# Designing an antibody Fv against exodeoxyribonuclease 7 small subunit

The target is the exodeoxyribonuclease 7 small subunit from Desulfobacteraceae.

Target sequence: MPRKKTFESTLMQLEEIVRELESGTLTLEESIKKFETGMACSKYCLQTLDKTEKKITLLMKDSQGDLVEEPFNHES

Starting Fv, with each chain numbered sequentially: VH: EVQLLESGGGLVQPGGSLRLSCAASGLTLSAYQMTWVRQAPGKGLEWVSGIESGEGNTYYADSVKGRFTISRDNSKNTLYLQMNSLRAEDTAVYYCAKDEPLDFYIDYWGQGTLVTVSS VL: DIQMTQSPSSLSASVGDRVTITCRSSQGIDDYLAWYQQKPEKAPQSLIYAASNLQSGVPSRFSGSGSGTDFTLTISNLQPEDFATYYCQQVKMWPSTFGGGTKVEIK

This is the structural model for those sequences.
Amino acid sequence: MPRKKTFESTLMQLEEIVRELESGTLTLEESIKKFETGMACSKYCLQTLDKTEKKITLLMKDSQGDLVEEPFNHES
Amino acid sequence: EVQLLESGGGLVQPGGSLRLSCAASGLTLSAYQMTWVRQAPGKGLEWVSGIESGEGNTYYADSVKGRFTISRDNSKNTLYLQMNSLRAEDTAVYYCAKDEPLDFYIDYWGQGTLVTVSS
Amino acid sequence: DIQMTQSPSSLSASVGDRVTITCRSSQGIDDYLAWYQQKPEKAPQSLIYAASNLQSGVPSRFSGSGSGTDFTLTISNLQPEDFATYYCQQVKMWPSTFGGGTKVEIK
């Protein structure tokens, strides 16, 4: 079974990371590491939303008869 | 400070049961994938079980499937390993571990709790 | 399940030596490989993630390389604190299996 990042699980992790950073309980070193992880989670979520928006746009163009869905490489 | 503290280990006869607990502080367990790893005396690390974040799935090594159950109590911020039908080869130190969200390596380990299965 | 074959199972080395530990997976795992260091009677600690990224606080004499099925941990200029047991772990698939370990001993 492949281990997978999902949008929903990554968003949940980002929300918790933000709470942990805001708690005032982390050392400086822990805070830096946690912030880096949070930025990476945010980037993943934004990239996923951008891919979804592009796919919807291509599907909407195809549904109107003057658009062509471009190939994606969707391997997980 | 993030801490994982295992408890519940001890001496048990073959065929017996134990429930291991892992109390977490400094993090919310339900937000992360969590893992049990064991190490028999003088031997290497063996991945035992994992649980996904949220309402996620559970996974087991073939050696423990059907006998062990991983679970989590969010109100107590505690991970569990229910071990049934114990065998001598289950004798090990059991580590609670947290998986890093993006690259899936273990970034925090507990200190371990010893389980001895002996007649 | 993915089998992880780690070699050698043990080695003896002197301070200042360069040592190389290998890990091979039975299936392609891209760069989803982690390395851990374990000292006696202690929990393991993360050393390298994603095959080649050094964990915070890990000396630069440690390096990881490889992708796919063949991976290498290298310790340049071995120091007294580096005598420990090293494990690889694949983290692409459930179950996330470990290699058998490599004990690095002083001699």

Every structure and binding outcome here is a computational prediction, and none comes from an assay.

## The light chain and CDR-H3

What does L:V91T do in CDR-L3?

Prediction: The substitution is predicted to be tolerated, ranking about level with the parent, the best design so far. L:V91 only grazes the target's R3, and the similarly shaped threonine does the same. (H: and L: mark the binder's heavy and light chains; target residues have no prefix.) A backbone hydrogen bond appears between H:F104 and R3, but brings no evident benefit. The parent stays.

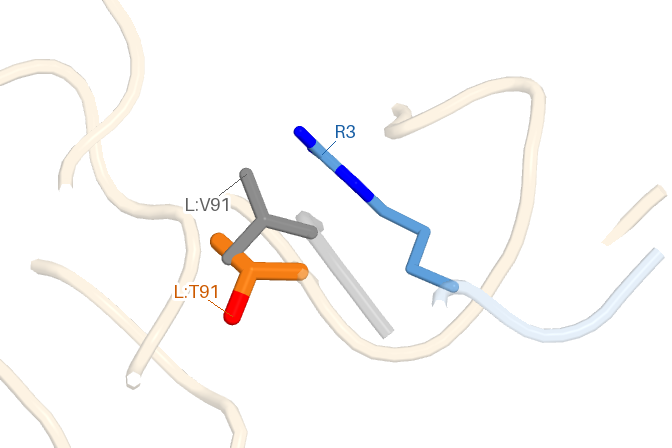
L:V91T beside the target's R3, with the old side chain in gray, the new one in orange and target residues in blue. Dashes in these pictures mark polar contacts in a single prediction; the description keeps to bonds found in a majority of the models.

How does H:F104S fare in CDR-H3?

Prediction: This mutant is predicted to bind worse. H:F104 lies against R3, K4 and K5 in the target's N-terminal tail, and with serine the model cannot settle on a placement for the Fv. Arginine and lysine have long hydrocarbon stems that can rest on an aromatic ring, and serine probably offers them too little surface. Phenylalanine is kept.

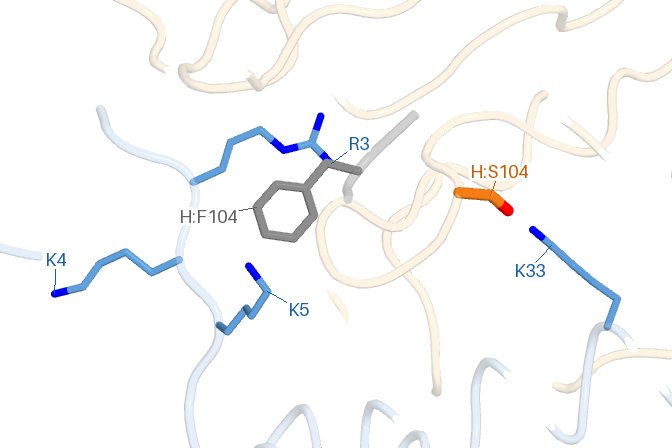
H:F104S, laid onto the parent's pose, with the target's R3, K4, K5 and K33.

What happens with L:S56G in CDR-L2?

Prediction: The mutant ranks about the same as the parent. Neither serine nor glycine makes a lasting contact with the target, so removing the side chain appears to cost nothing. The parent is unchanged.

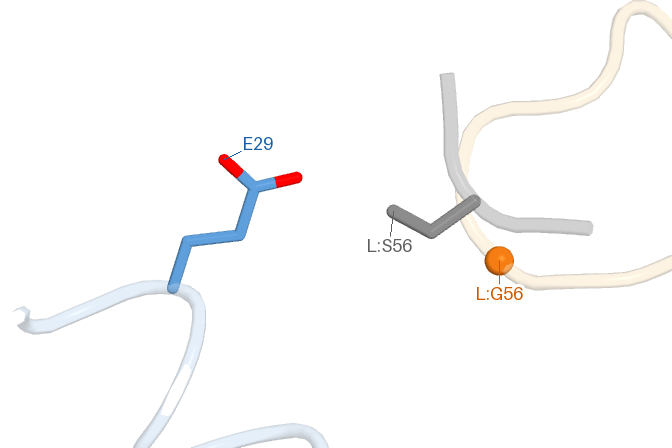
L:S56G with the target's E29.

What is the effect of H:L102R in CDR-H3?

Prediction: By the model, this mutant is less likely to bind. H:L102 hydrogen-bonds to K5 through its backbone and nestles against K5, A40 and C41, where the tail meets a helix. The arginine mutant yields no reliable bound structure. A long, charged side chain plausibly fits this largely nonpolar spot poorly, especially beside a lysine. Leucine stays.

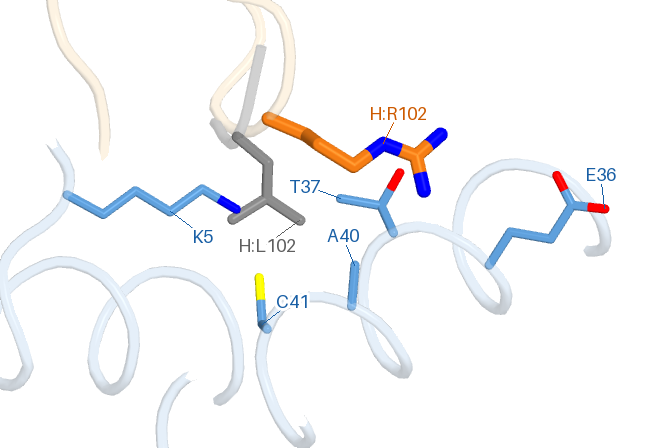
H:L102R with the target's K5, E36, T37, A40 and C41.

## CDR-H1 and CDR-L2

How does H:G26V compare with the parent?

Prediction: It outperforms the parent in silico. H:G26, in CDR-H1, only brushes E20, while valine comes lightly against E16, R19, E20 and T25, around the end of a target helix. These contacts are too faint to explain much, though valine may add a little surface or restrain a loop that glycine leaves flexible. The mutant becomes the parent.

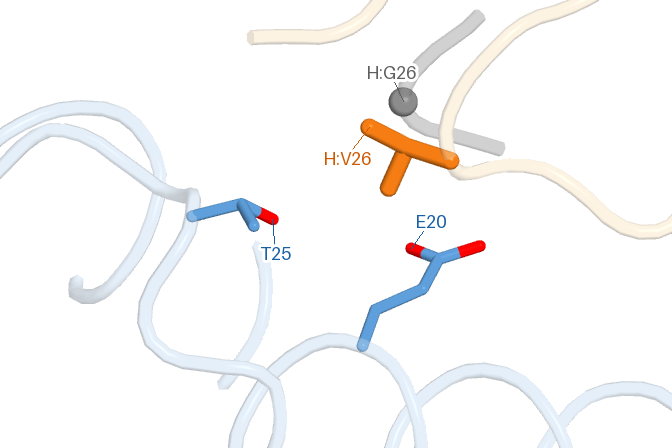
H:G26V with the target's E20 and T25.

What does H:Q33D do, further along CDR-H1?

Prediction: The mutant ranks no higher or lower to any clear degree. H:Q33 hydrogen-bonds to R3, and aspartate turns this into a salt bridge. The charges complement each other, but one polar contact replaces another, which may leave little net gain in this parent. The substitution is not carried forward here.

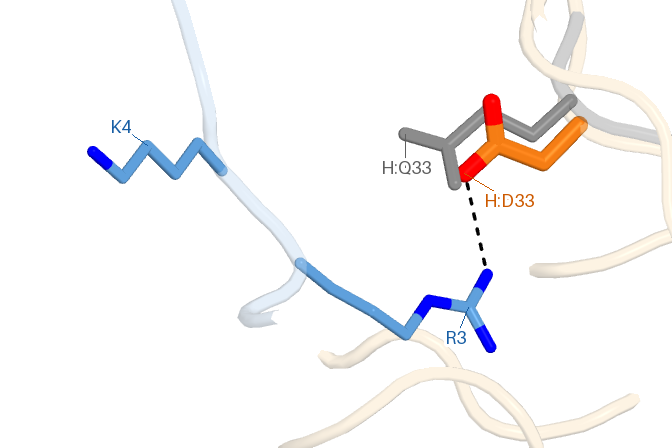
H:Q33D with the target's R3 and K4.

What comes of making H:A31S and L:S56Y together?

Prediction: The double mutant is predicted to bind better. H:S31 keeps alanine's backbone hydrogen bond to Q13 and its packing against E16, but gives up packing against M12. L:S56 only skims E29 in this parent, whereas tyrosine spreads across E29, I32 and K33. Elsewhere, H:V26 now rests on E20 and H:L102 reaches Y44.

A broad ring suits a helix face made of isoleucine and the stems of charged residues. Neither substitution is tested alone, however, so the credit cannot be divided. Both pass into the new parent.

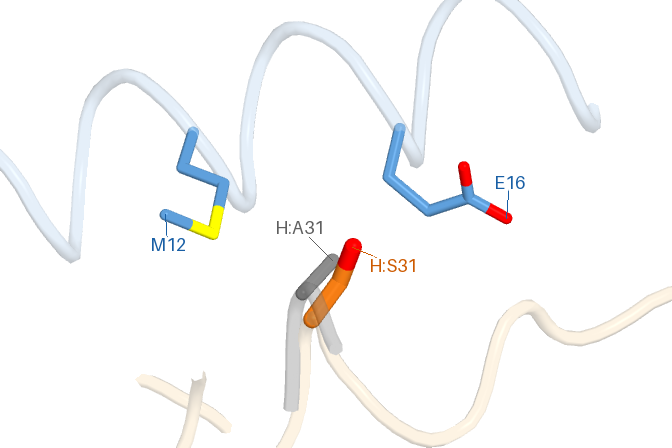
H:A31S with the target's M12 and E16.

## CDR-H3, CDR-L2 and CDR-H2

How does H:L102F fare?

Prediction: It ranks far lower than the parent. Leucine now fits among K5, A40, C41 and Y44, with its backbone still bonded to K5. With phenylalanine, the model finds no dependable arrangement of the complex. Since arginine also ranks lower, the site seems to select for size and shape, and a rigid ring may be too bulky despite being hydrophobic. Leucine is retained.

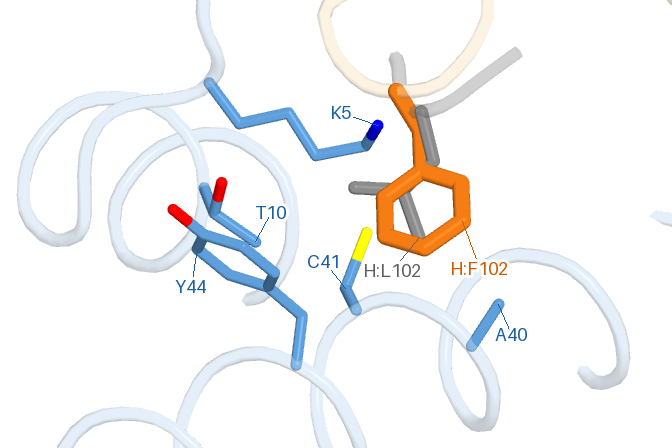
H:L102F with the target's K5, T10, A40, C41 and Y44.

What follows from L:Y56D?

Prediction: The substitution is predicted to be highly damaging. Tyrosine's packing against E29, I32 and K33 disappears, and aspartate puts a negative charge near E36. The contacts of H:V2 with E30 and of H:L102 with Y44 are also lost. Reduced surface and charge repulsion probably both contribute, so this is not simply a return to a small residue like serine or glycine. Tyrosine stays.

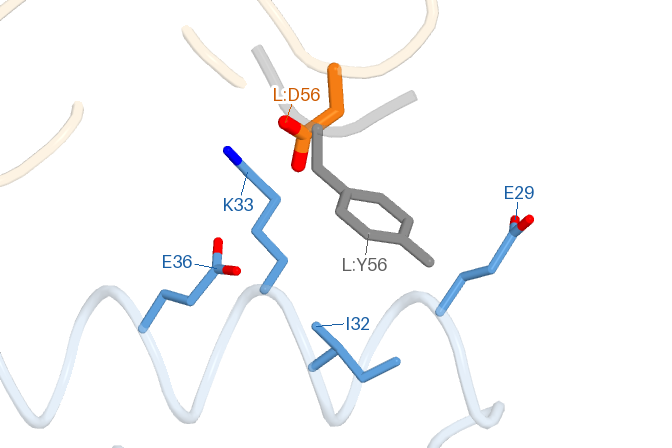
L:Y56D with the target's E29, I32, K33 and E36.

What does H:S53R do in CDR-H2?

Prediction: This mutant is predicted to bind much worse. H:S53 sits just within reach of S9 and Q13. Arginine extends to lie against M12, but H:V26 loses its packing against E20, and H:T28 loses both its backbone hydrogen bond to E16 and its packing there. The long side chain may nudge the helix away from CDR-H1, costing more than the new contact returns. The parent is kept.

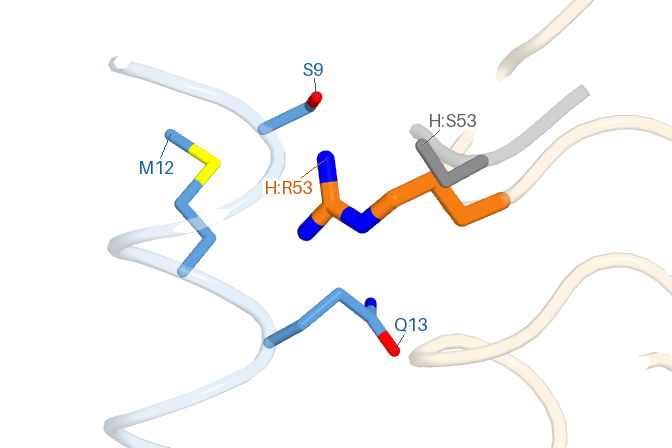
H:S53R with the target's S9, M12 and Q13.

How does H:F104H compare?

Prediction: It underperforms badly in silico. Phenylalanine supports R3, K4 and K5, while the histidine mutant cannot be placed on the target with confidence. Histidine is aromatic, but smaller and more polar. Taken with serine, it suggests that the tail needs a broad, nonpolar face here. Phenylalanine remains.

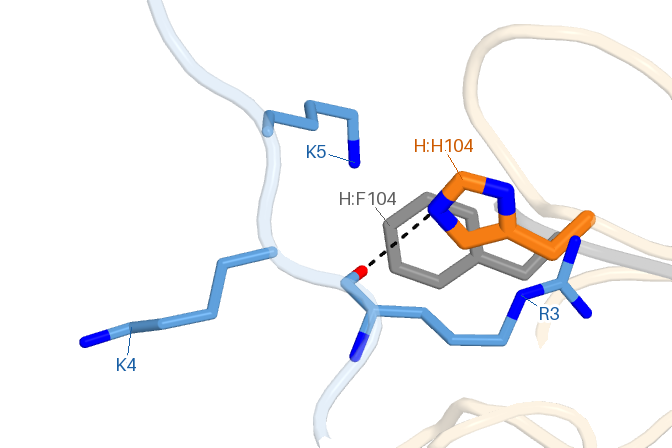
H:F104H with the target's R3, K4 and K5.

What is the effect of H:S53G?

Prediction: The mutant is less likely to bind, by the model. Serine's light contact with S9 and Q13 gives way to no persistent contact, and the backbone hydrogen bond from H:S31 to Q13 is lost. Both arginine and glycine disturb CDR-H1 contacts, so serine may help position the neighboring loop against the helix. It stays in the parent.

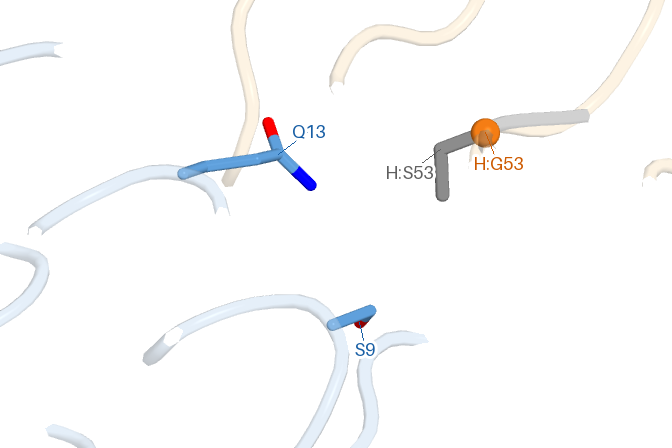
H:S53G with the target's S9 and Q13.

## The heavy chain at the tail and the E16 helix

What does H:Q33D do in the present parent, which carries H:S31 and L:Y56?

Prediction: Here it is predicted to be advantageous. As before, a hydrogen bond to R3 becomes a salt bridge, alongside the one from H:D99. This time H:E100 also gains a hydrogen bond to T37, while H:Y32 stops packing against Q13. The salt bridge forms in both backgrounds, so it cannot by itself explain the different outcomes; its value may depend on how the surrounding loops sit. The mutant becomes the parent.

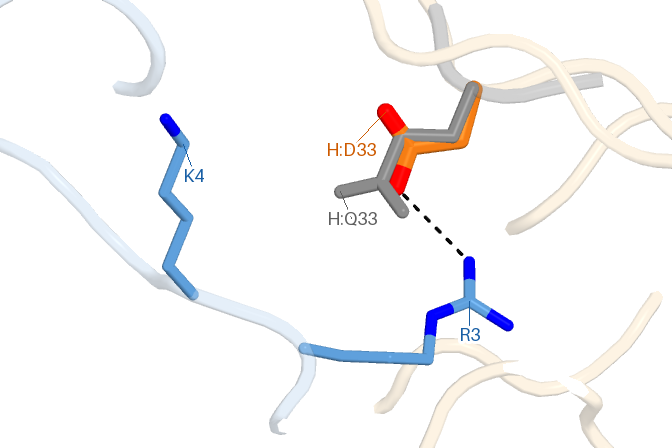
H:Q33D in the present parent, with the target's R3 and K4.

What happens when H:S31L is combined with L:V91T?

Prediction: The pair ranks far lower. H:L31 keeps the backbone hydrogen bond to Q13 and the packing against E16, and adds packing against M12. However, H:T28 loses its backbone hydrogen bond to E16, and H:Y32 loses its packing against E16 and its hydrogen bond to E20. L:T91, like valine, hardly reaches R3.

Leucine is the likelier cause, perhaps by crowding a place that accommodates alanine or serine. L:V91T alone is neutral in the starting design, but neither substitution is isolated in this parent. Neither is carried forward.

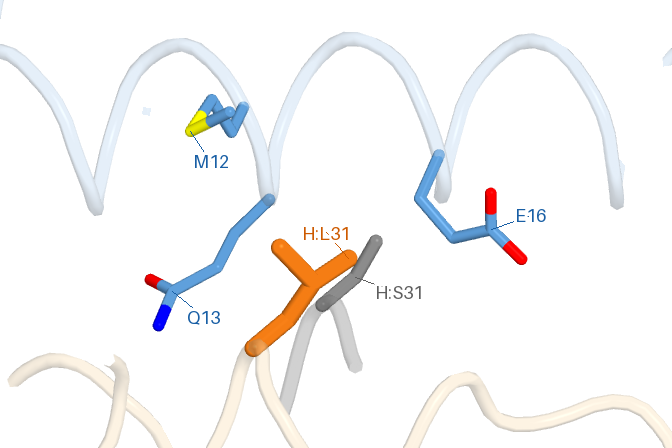
H:S31L with the target's M12, Q13 and E16.

How does H:F104Y fare?

Prediction: It is predicted to bind worse. In this parent, phenylalanine lies against R3 and K5. Tyrosine keeps the R3 contact but exchanges packing against K5 for a hydrogen bond to its backbone, and H:L102 loses touch with Y44. The new bond apparently does not repay the lost packing. As with serine and histidine, a more polar side chain seems less suitable, so phenylalanine is kept.

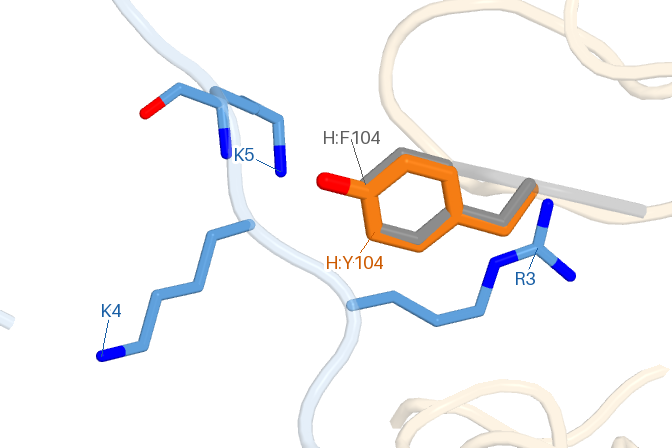
H:F104Y with the target's R3, K4 and K5.

What does H:T28H do in CDR-H1?

Prediction: The mutant ranks higher. H:T28 packs against E16 and hydrogen-bonds to it through both backbone and side chain. Histidine preserves these interactions and adds a hydrogen bond and packing with R19, about one helical turn away. H:L27 also settles against E20. Histidine can both donate and accept hydrogen bonds, which probably suits this pairing of an acidic and a basic residue. The substitution is carried forward.

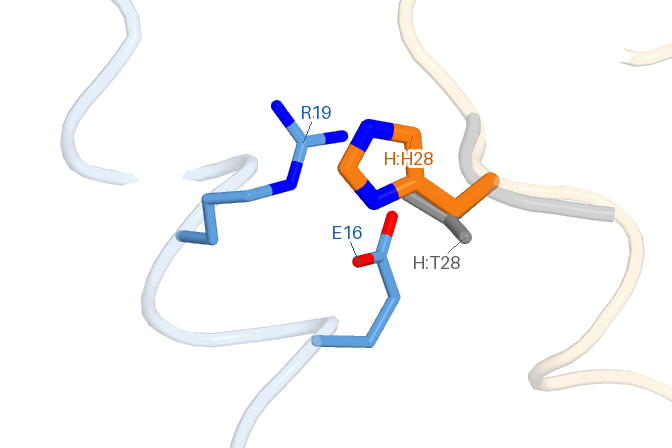
H:T28H with the target's E16 and R19.

## The resulting design

The best design carries H:G26V, H:T28H, H:A31S, H:Q33D and L:S56Y. It is predicted to bind far better than the starting Fv, and its interface is modelled with confidence.

Final Fv: VH: EVQLLESGGGLVQPGGSLRLSCAASVLHLSSYDMTWVRQAPGKGLEWVSGIESGEGNTYYADSVKGRFTISRDNSKNTLYLQMNSLRAEDTAVYYCAKDEPLDFYIDYWGQGTLVTVSS VL: DIQMTQSPSSLSASVGDRVTITCRSSQGIDDYLAWYQQKPEKAPQSLIYAASNLQYGVPSRFSGSGSGTDFTLTISNLQPEDFATYYCQQVKMWPSTFGGGTKVEIK

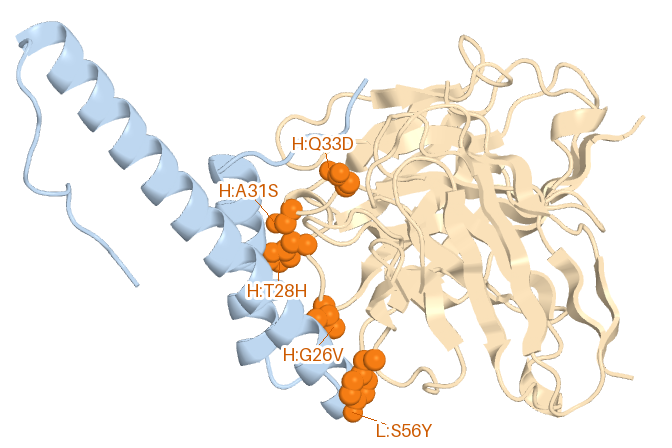
The whole final complex, with the target in pale blue, the binder in pale orange and the side chains that differ from the start as orange spheres.

## What this target wants from a binder

At the N-terminal tail, the predictions favor acidic partners for R3, supplied by H:D33 and H:D99, although the benefit of H:D33 depends on the background. They favor phenylalanine at H:104, against R3 and K5, and leucine at H:102, among K5, A40, C41 and Y44. CDR-L3 holds M1 through R3 with backbone hydrogen bonds and packing from L:K92, L:M93 and L:W94, positions that are not varied here.

Along the helix bearing Q13, E16, R19 and E20, the predictions favor valine at H:26, a hydrogen-bonding histidine at H:28, a small residue at H:31 and serine at H:53, with H:Y32 bonded to E20. On the other helix, they favor tyrosine at L:56, covering E29, I32 and K33.

The predictions disfavor smaller or more polar replacements for H:F104, larger or charged ones for H:L102, and an acid at L:56 near E36. They also disfavor arginine or glycine at H:53 and, less certainly, bulk at H:31. A new contact, such as one with M12, is not expected to help if it comes at the cost of CDR-H1's hold on E16 and E20.